# Covering a winged helix-turn-helix domain: what a minibinder needs at each contact

## The surface being covered

The patch this binder covers is a mixed one: greasy side chains on the target's helices, a few exposed backbone groups in its loops, and charged residues around them. The target is a winged helix-turn-helix domain-containing protein from Bacillota, and the chain used here may be only one domain of it. Proteins with this fold commonly bind DNA.

Every structure and every outcome below is a computer prediction; nothing has been tested at the bench.

Target sequence: MNQSFSLGDLYIDYDKRIVTVVGKAVHLTPIEYRIIVLLSLNAGTVLTHEFLCRELWGPYAGKSKALRVNVANLRRKIEKNTADPQYILTEMGVGYRMLEEI

The binder is an 82-residue helical minibinder. Starting sequence: MPSPEERRRERRRERLAREFIRAATAYAQKNGLGFGLFAMYQVLSQMSDEELEELARAAADSPNLERLIYRVLLRMARARAQ

Folding the sequences together gives this model.
């Protein structure tokens, strides 16, 4: 089974837990890595704040400001320009989505 | 070096697993649930071709989706119990 994800210059090896951008390894915290995995496994689908928080921190997490901070930190590490993201989009009032194609 | 046939098989397995993941995610979001999707993907990745085909085919029949989700969750729980 395919153990990786590719989108433009972004590459994820799920087995080795390696993320590269333009062929260069990017260090992600455990939470940042979990976020990019959840989004990439569902590329094209909007994942809600509530669902992401539940997956990351359990059933009683609710909406957590920690999610927004972690996504912002993740974007800074993988996006060329965080004001015009190419991989992770904010769906205002709903959540986040990974693009399928560039 | 993987053959063209091995690449086609890997792409098919990935497509089937993603179809189920998307259906399970939609169900979870609608019902306020969380499943541990990474662990679910790992379980799906260990299934045989025949198991994945059967799972994806049965998931396309929407009345059975909930039962299939719980079947996979049980498989995940058994894997952890070891």
């Amino acid at each position: 089974m395919n153990q990786s994800f590719s989108l433009g210059d972004l590459y994820i090896d799920y087995d080795k837990r390696i993320v590269t951008v333009v062929g260069k390894a990017v260090h992600l915290t455990p939470i940042e890595y979990r976020i990019i995995v959840l989004l990439s496994l569902n590329a094209g689908t909007v994942l809600t704040h509530e669902f992401l928080c539940r997956e990351l921190w359990g059933p009683y997490a609710g909406k957590s400001k920690a999610l927004r901070v972690n996504v912002a930190n993740l974007r800074r590490k993988i996006e060329k320009n965080t004001a015009d993201p190419q991989y992770i989009l904010t769906e205002m009032g709903v959540g986040y989505r990974m693009l399928e194609e560039i | 070096m993987p053959s063209p046939e091995e690449r086609r098989r890997e792409r098919r397995r990935e497509r089937l697993a993603r179809e189920f993941i998307r259906a399970a995610t939609a169900y979870a979001q609608k019902n306020g649930l969380g499943f541990g999707l990474f662990a679910m993907y790992q379980v799906l990745s260990q299934m045989s071709d025949e198991e994945l085909e059967e799972l994806a085919r049965a998931a396309a029949d929407s009345p059975n989706l909930e039962r299939l989700i719980y079947r996979v969750l049980l498989r995940m729980a058994r894997a952890r119990a070891q």

In the starting model, binder helix 1 runs along the target with Arg18, Arg22, Thr25, Ala28 and Gln29 facing it. A glycine-rich loop, binder residues 32 to 36, meets the target's Arg54 and Glu55. Binder helix 2 then sets Leu37, Phe38 and Tyr41 against the target's Val37, Leu38, Leu41 and Tyr14. Each mutant below is built on the running best and compared with it.

## Helix 1, the loop and the start of helix 2

Tried Q29E/F38L on the starting design; predicted binding to the target drops a long way, so the start remains the running best. Binder Gln29 had hydrogen-bonded to the backbone of the target's Val46 and Thr48 and packed on Leu47 and Phe51, while binder Phe38 sat on Tyr14 and Val37. The model finds no reliable placement for the mutant. The negative charge at 29 may suit that site poorly, but the pair can't be separated.

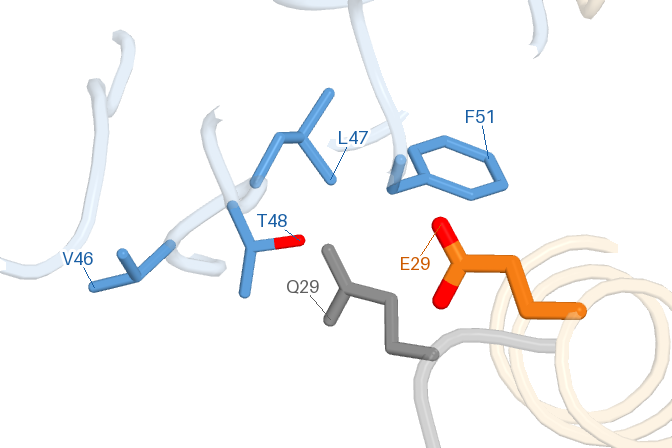
Q29E laid onto the earlier design's pose, with the target's Val46, Leu47, Thr48 and Phe51; old side chain gray, new one orange, target residues blue. In every panel, a dashed line is a polar contact in that particular model; some don't hold up in repeat predictions, and the text doesn't count them.

Outcome of G34S, a single replacement in the binder's loop: it is predicted to stabilize the complex, a plain gain, and it becomes the running best. Gly34 only grazed the target's Arg54 and Glu55; Ser34 packs against both. Nearby, the backbone of binder Leu33 now hydrogen-bonds to Arg54. Binder Tyr41 gives up its hydrogen bond to the backbone of target Asn2. The likely reason for the gain is simply that serine has a side chain to offer where glycine has none.

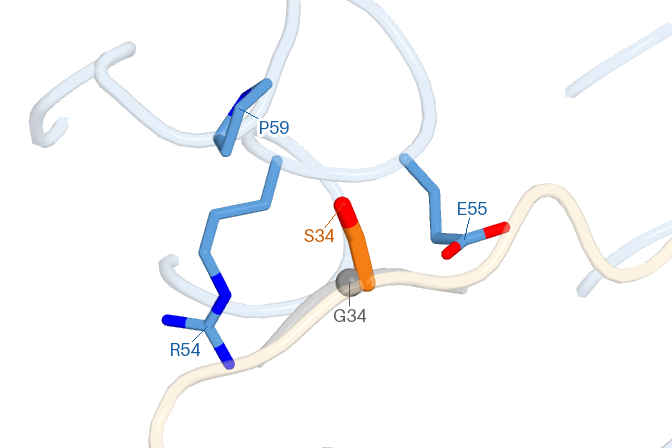
G34S beside the target's Arg54, Glu55 and Pro59.

Grafting G36A/F38D onto the running best greatly loosens its predicted grip on the target, and the mutant is dropped. Gly36 had used its backbone to hydrogen-bond to the target's Glu55, and Phe38 had packed on Tyr14 and Val37. No trustworthy docked pose comes back. A charged aspartate is probably a poor match for the greasy Val37, though G36A may share the blame.

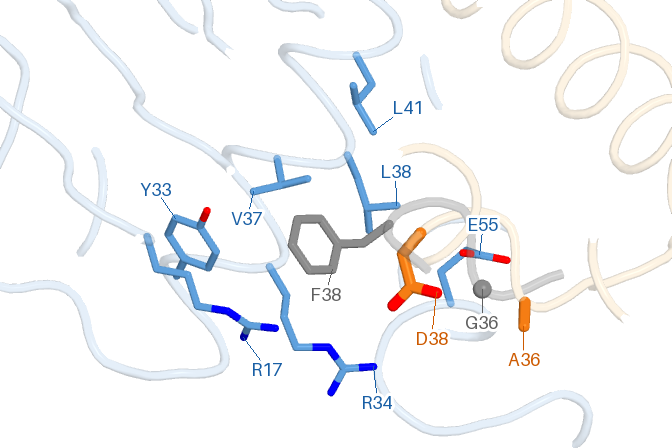
G36A and F38D laid onto the earlier design's pose, with the target's Arg17, Tyr33, Arg34, Val37, Leu38, Leu41 and Glu55.

With Q29N/S34T in place, predicted binding falls sharply, and the running best stands. Before the change, Gln29 held the target's Val46-to-Thr48 loop and Phe51, and Ser34 packed on Arg54 and Glu55. The model can't place this mutant dependably either. Asparagine keeps the amide but is shorter than glutamine, so it may not reach as well; what threonine does at 34 is left open.

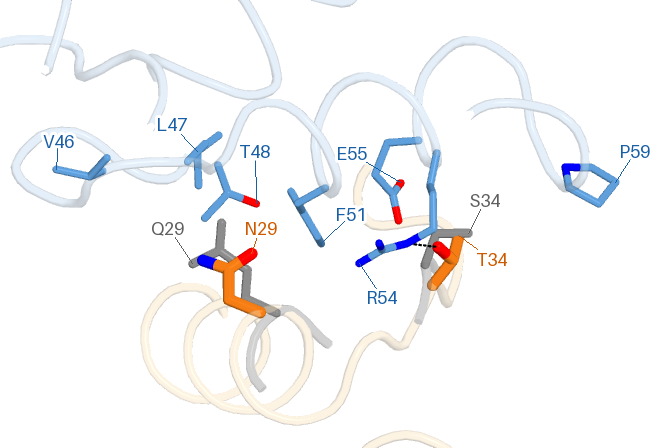
Q29N and S34T, with the target's Val46, Leu47, Thr48, Phe51, Arg54, Glu55 and Pro59.

Tried A17K/N64R; predicted binding to the target rises plainly, and both replacements carry forward into the running best. Ala17, on helix 1, had no lasting contact, and Lys17 just grazes the target's Gln3. Residue 64, on helix 4, touches nothing on the target before or after. Binder Ile21 now packs on the target's Leu41, while binder Ser45 lets go of Gln3. These small shifts don't really explain the gain, and neither replacement can claim it alone.

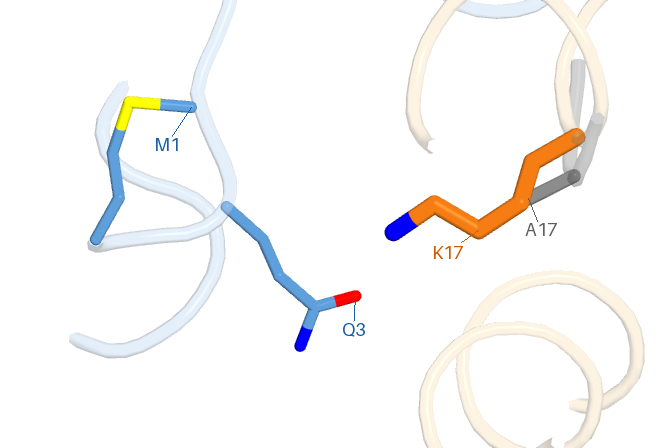
A17K near the target's Met1 and Gln3.

## Along helix 1 and around the loop

Outcome of E14D/G32L: the pair is predicted to destabilize the complex, a clear loss though not a collapse, and it isn't kept. Glu14 had only a faint touch on the target's Gln3, which Asp14 loses. Leu32 grazes Arg54 no more firmly than Gly32 did, so its added bulk seems to buy nothing. Binder Arg18 also stops packing on the target's Leu41. The contacts don't say which replacement does the harm.

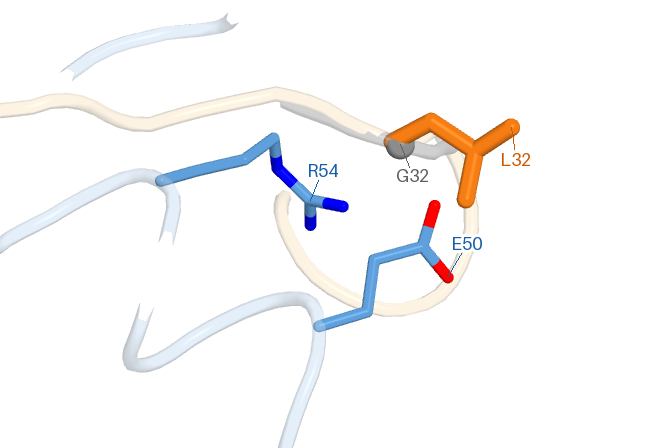
G32L near the target's Glu50 and Arg54.

Grafting E10I/T25Q onto the running best loosens its predicted grip on the target badly, so the design stays as it was. Glu10 had packed on the target's Met1. Thr25 had hydrogen-bonded to Asn42 while packing on Asn42 and Phe51. The mutant has no dependable pose to inspect. Glutamine is bigger than threonine and may crowd that spot, but the isoleucine at 10 came along with it.

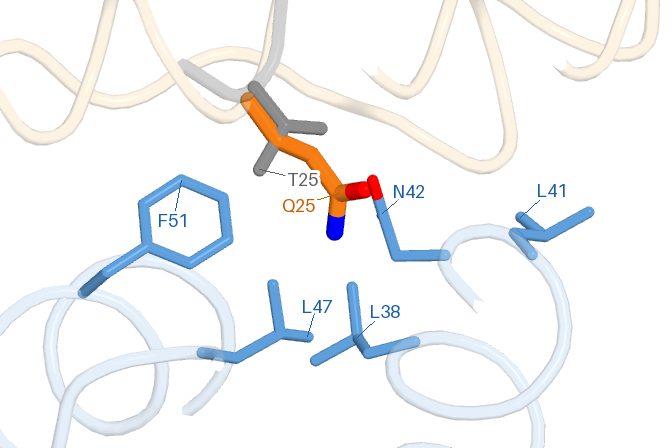
T25Q laid onto the earlier design's pose, with the target's Leu38, Leu41, Asn42, Leu47 and Phe51.

With L33V/S34P in place, predicted binding falls heavily, and the running best is unchanged. The backbone of residue 33 loses its hydrogen bond to the target's Arg54, leaving Val33 with a glancing touch. Pro34 still packs on Arg54 but no longer on Glu55, and binder Ile21 comes off Leu41. Proline restricts the backbone, which may upset this loop, though valine changed at the same time.

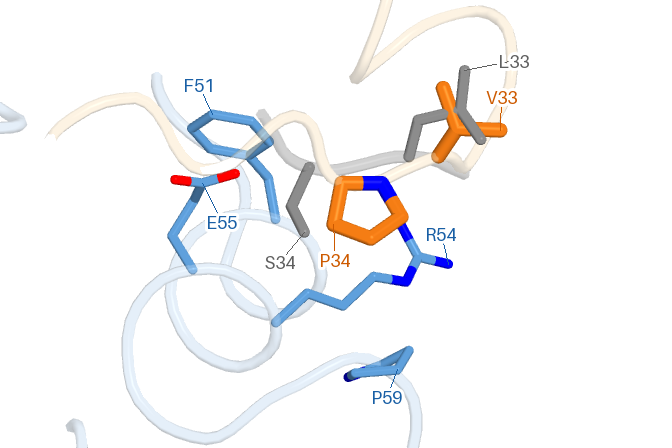
L33V and S34P, with the target's Phe51, Arg54, Glu55 and Pro59.

Tried L33M/L37I; binding to the target holds about steady, per the model, and the replacements aren't carried forward. Met33 keeps the backbone hydrogen bond to Arg54. Ile37 keeps its own to Glu55 and still packs on Leu38, swapping contact with Phe51 for contact with Glu55. All four side chains are nonpolar and of similar size, which probably accounts for the small effect.

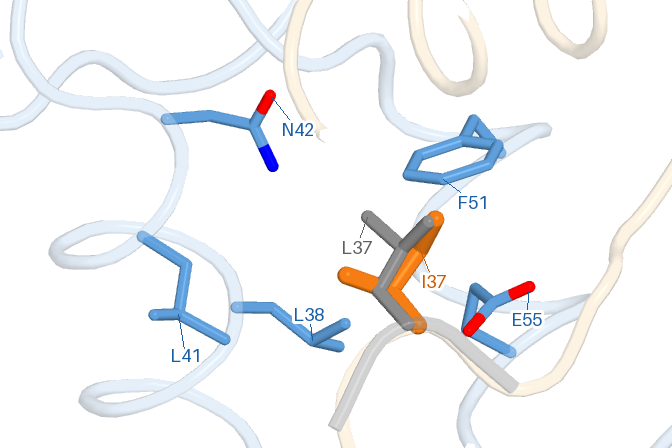
L37I, with the target's Leu38, Leu41, Asn42, Phe51 and Glu55.

Outcome of I21A, a lone replacement on helix 1: it is predicted to destabilize the complex strongly, so Ile21 stays. Ile21 packed on the target's Leu41; Ala21 merely brushes Asn42. A few contacts appear elsewhere, including a hydrogen bond from Ser34 to Glu55, but binder Leu37 leaves Phe51 and binder Phe38 leaves Tyr14. The loss of nonpolar bulk at 21 is the likely cause.

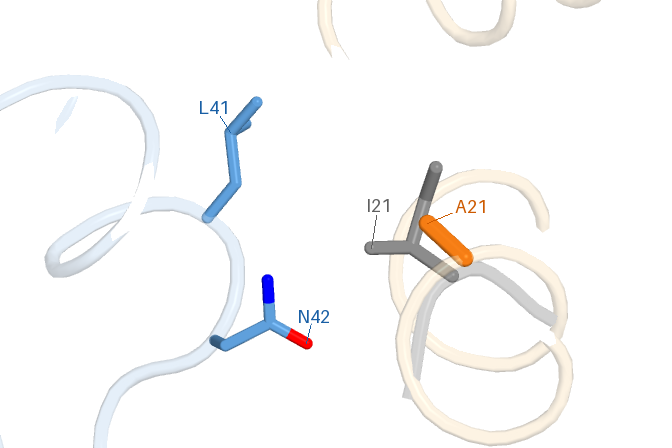
I21A beside the target's Leu41 and Asn42.

## The polar side chains of helix 1

Grafting E10Y/R22E onto the running best sharply loosens its predicted grip on the target, and the mutant goes no further. Arg22 had hydrogen-bonded to the backbone of the target's Ala43 and formed a salt bridge with Glu100. The new complex can't be modelled with confidence. Glu22 would set a negative charge near Glu100's, a plausible source of trouble, with the tyrosine at 10 as a second suspect.

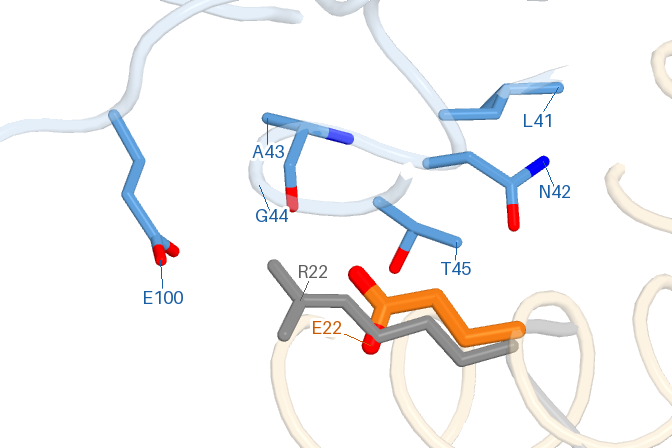
R22E laid onto the earlier design's pose, with the target's Leu41, Asn42, Ala43, Gly44, Thr45 and Glu100.

With R11I/Q29F in place, predicted binding falls by a large margin, and the running best holds its position. Arg11 had no steady contact with the target, whereas Gln29 had its hydrogen bonds to the backbone of Val46 and Thr48. The prediction gives no firm pose. Phenylalanine's side chain can pack but can't replace those hydrogen bonds, which may be why the mutant suffers.

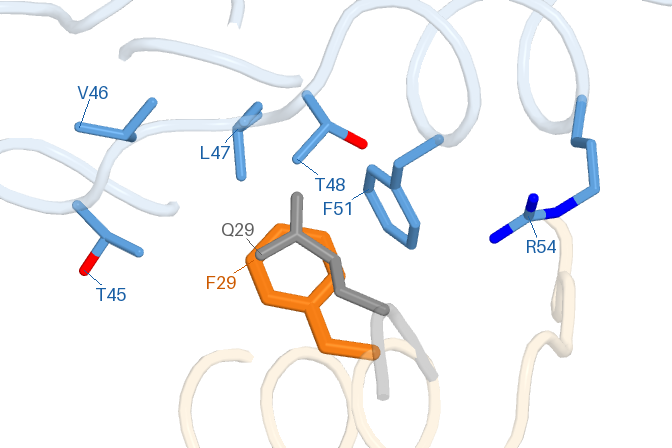
Q29F, with the target's Thr45, Val46, Leu47, Thr48, Phe51 and Arg54.

Tried R18E/I21Y; predicted binding to the target drops steeply, and neither replacement is kept. Arg18 had hydrogen-bonded to the backbone of the target's Ser4 and Ser40 and packed on Leu41, next to Ile21's contact with the same leucine. The mutant's placement is too uncertain to read. Reversing the charge at 18 may be costly, as may the larger tyrosine at 21; this pair doesn't tell them apart.

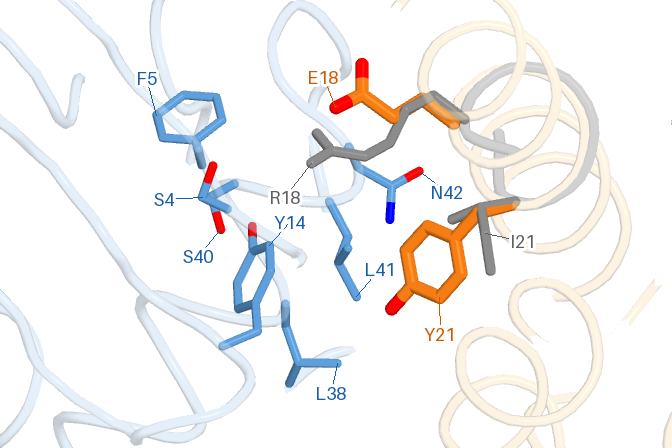
R18E and I21Y laid onto the earlier design's pose, with the target's Ser4, Phe5, Tyr14, Leu38, Ser40, Leu41 and Asn42.

Outcome of R22K/A28V: the model predicts a strongly destabilized complex, so Arg22 and Ala28 remain. Yet Lys22 keeps both the hydrogen bond to Ala43's backbone and the salt bridge with Glu100, and adds packing on Asn42. Val28 still packs on Phe51. The losses lie elsewhere: binder Ile21 leaves Leu41, Ser34 leaves Glu55 and Leu37 leaves Phe51. Nothing at the two changed positions explains so large a fall.

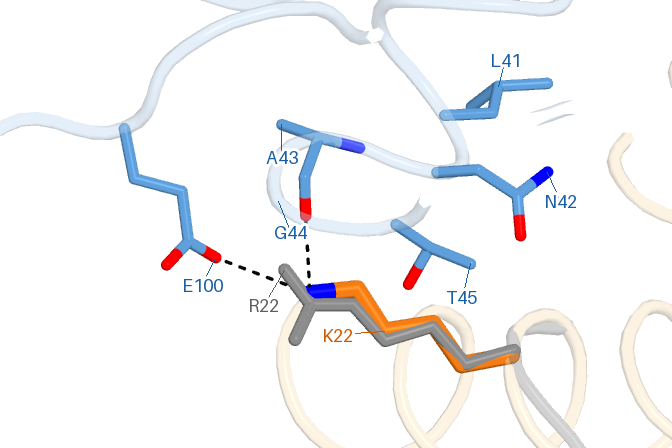
R22K, with the target's Leu41, Asn42, Ala43, Gly44, Thr45 and Glu100.

Grafting R18Q alone onto the running best greatly loosens its predicted grip on the target, and arginine is retained. Gln18 loses the hydrogen bonds to the backbone of Ser4 and Ser40 and has only a light touch on Leu41. The whole binder also shifts on the target. Glutamine is shorter and uncharged, so it probably can't cover the same ground.

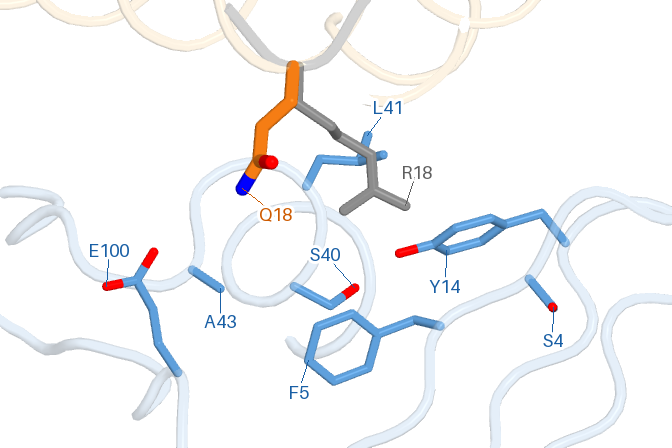
R18Q, with the target's Ser4, Phe5, Tyr14, Ser40, Leu41, Ala43 and Glu100.

With R22Y/Y41L in place, predicted binding falls far below the running best, which stays put. Tyr22 keeps the hydrogen bond to Ala43's backbone and packs on Asn42, but the salt bridge with Glu100 is gone, as expected for a side chain without a positive charge. Leu41 on the binder still packs on the target's Gln3, Tyr14 and Leu41. Binder Arg18 loses all its contacts, and the two replacements can't be judged separately.

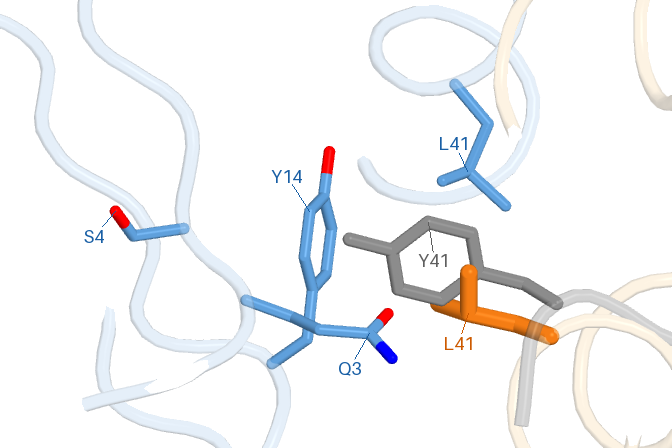
Y41L, with the target's Gln3, Ser4, Tyr14 and Leu41.

## The loop, helix 2 and the outer end of helix 1

Tried E10D/L33Q; predicted binding to the target stays about level, so the running best isn't replaced. Asp10 loses the packing on Met1 that Glu10 had. Gln33 keeps the hydrogen bond to Arg54, which makes sense because that bond comes from the backbone rather than the side chain.

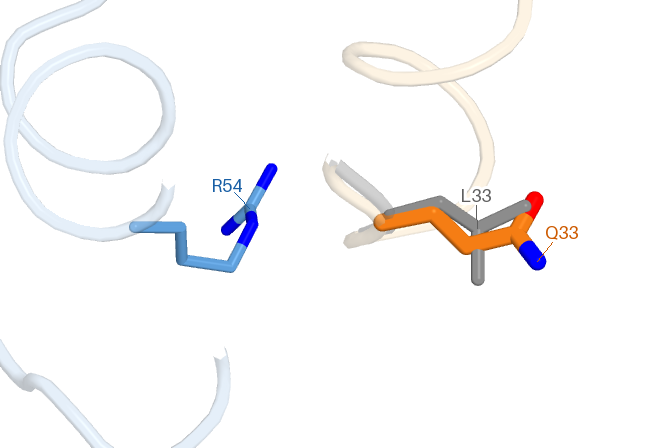
L33Q beside the target's Arg54.

Outcome of L33E/F38I: the pair is predicted to stabilize the complex, a plain gain, and both replacements join the running best. Glu33 keeps the backbone hydrogen bond to Arg54. Phe38 had packed on Tyr14 and Val37; Ile38 packs on Arg34, Val37 and Leu38 instead, and binder Leu37 picks up Glu55. A compact nonpolar side chain seems to suit this spot, but the glutamate may contribute too.

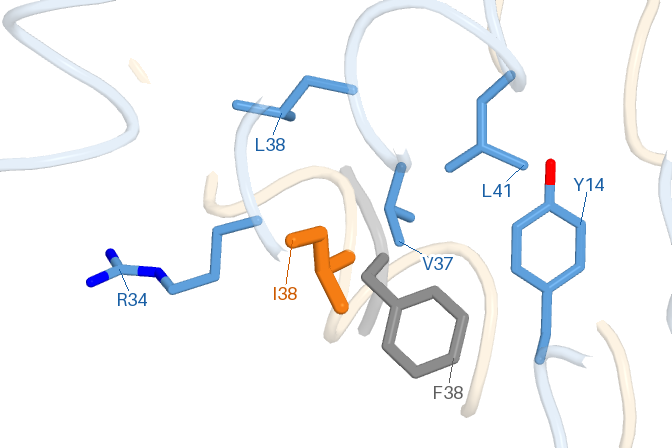
F38I, with the target's Tyr14, Arg34, Val37, Leu38 and Leu41.

Grafting E10Q onto the running best leaves its predicted grip on the target about unchanged, so Glu10 stays. Glu10 barely reached Met1, whereas Gln10 packs on Asn2. Swapping one light contact for another at the edge probably matters little.

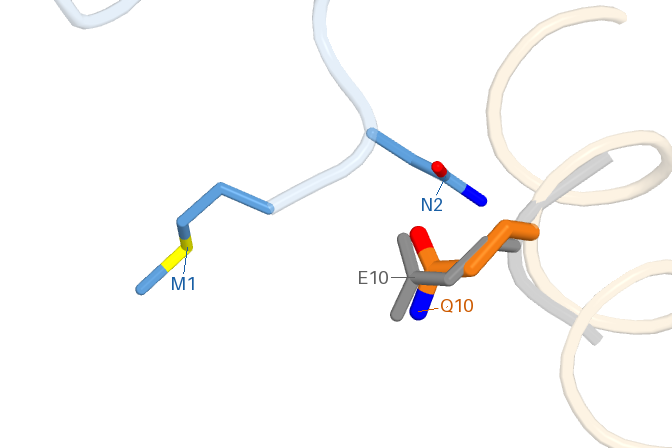
E10Q near the target's Met1 and Asn2.

The overall best is therefore the design carrying A17K/L33E/G34S/F38I/N64R, predicted to bind far better than the start. In its confidently modelled complex, Lys17 hydrogen-bonds to the target's Gln3.

Final sequence: MPSPEERRRERRRERLKREFIRAATAYAQKNGESFGLIAMYQVLSQMSDEELEELARAAADSPRLERLIYRVLLRMARARAQ

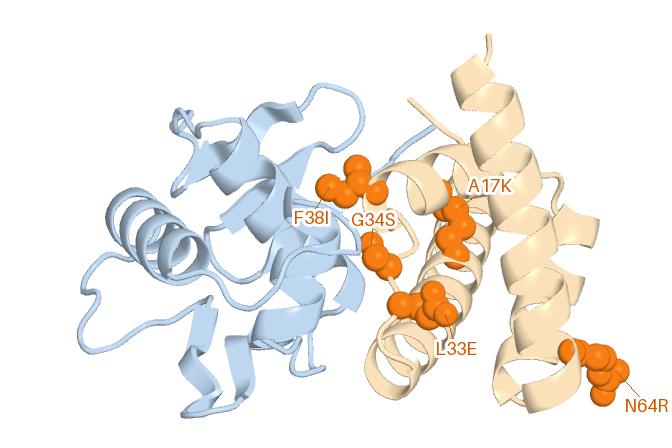
The whole final complex, target pale blue and binder pale orange, with side chains that differ from the start as orange spheres.

## What this target wants from a binder

The predictions favor a long, positively charged arginine at binder position 18, against the backbone of target Ser4 and the side chain of Leu41. Glutamine alone fails there. They also favor arginine at 22, facing Ala43 and Glu100; lysine, glutamate and tyrosine all appear in losing pairs, so the case against each is weaker.

Position 29 favors glutamine, long, neutral and able to hydrogen-bond along Val46 to Thr48. Its charged, shorter and aromatic replacements all lose, though never tested alone. Keep nonpolar bulk at 21: alanine alone is costly, even though the final model shows no steady contact there. Thr25 fits Asn42 and Phe51, and glutamine there is doubtful.

In the loop, a small serine at 34 beats glycine on its own; proline and threonine are best avoided, with the caveat that each had a partner. Position 33 works mainly through its backbone and tolerates several side chains. On helix 2, nonpolar residues suit 37 and 38, with isoleucine at 38 in the best design and aspartate a likely poor choice. Position 10 is forgiving among glutamate, aspartate and glutamine, so it is a poor place to look for large gains.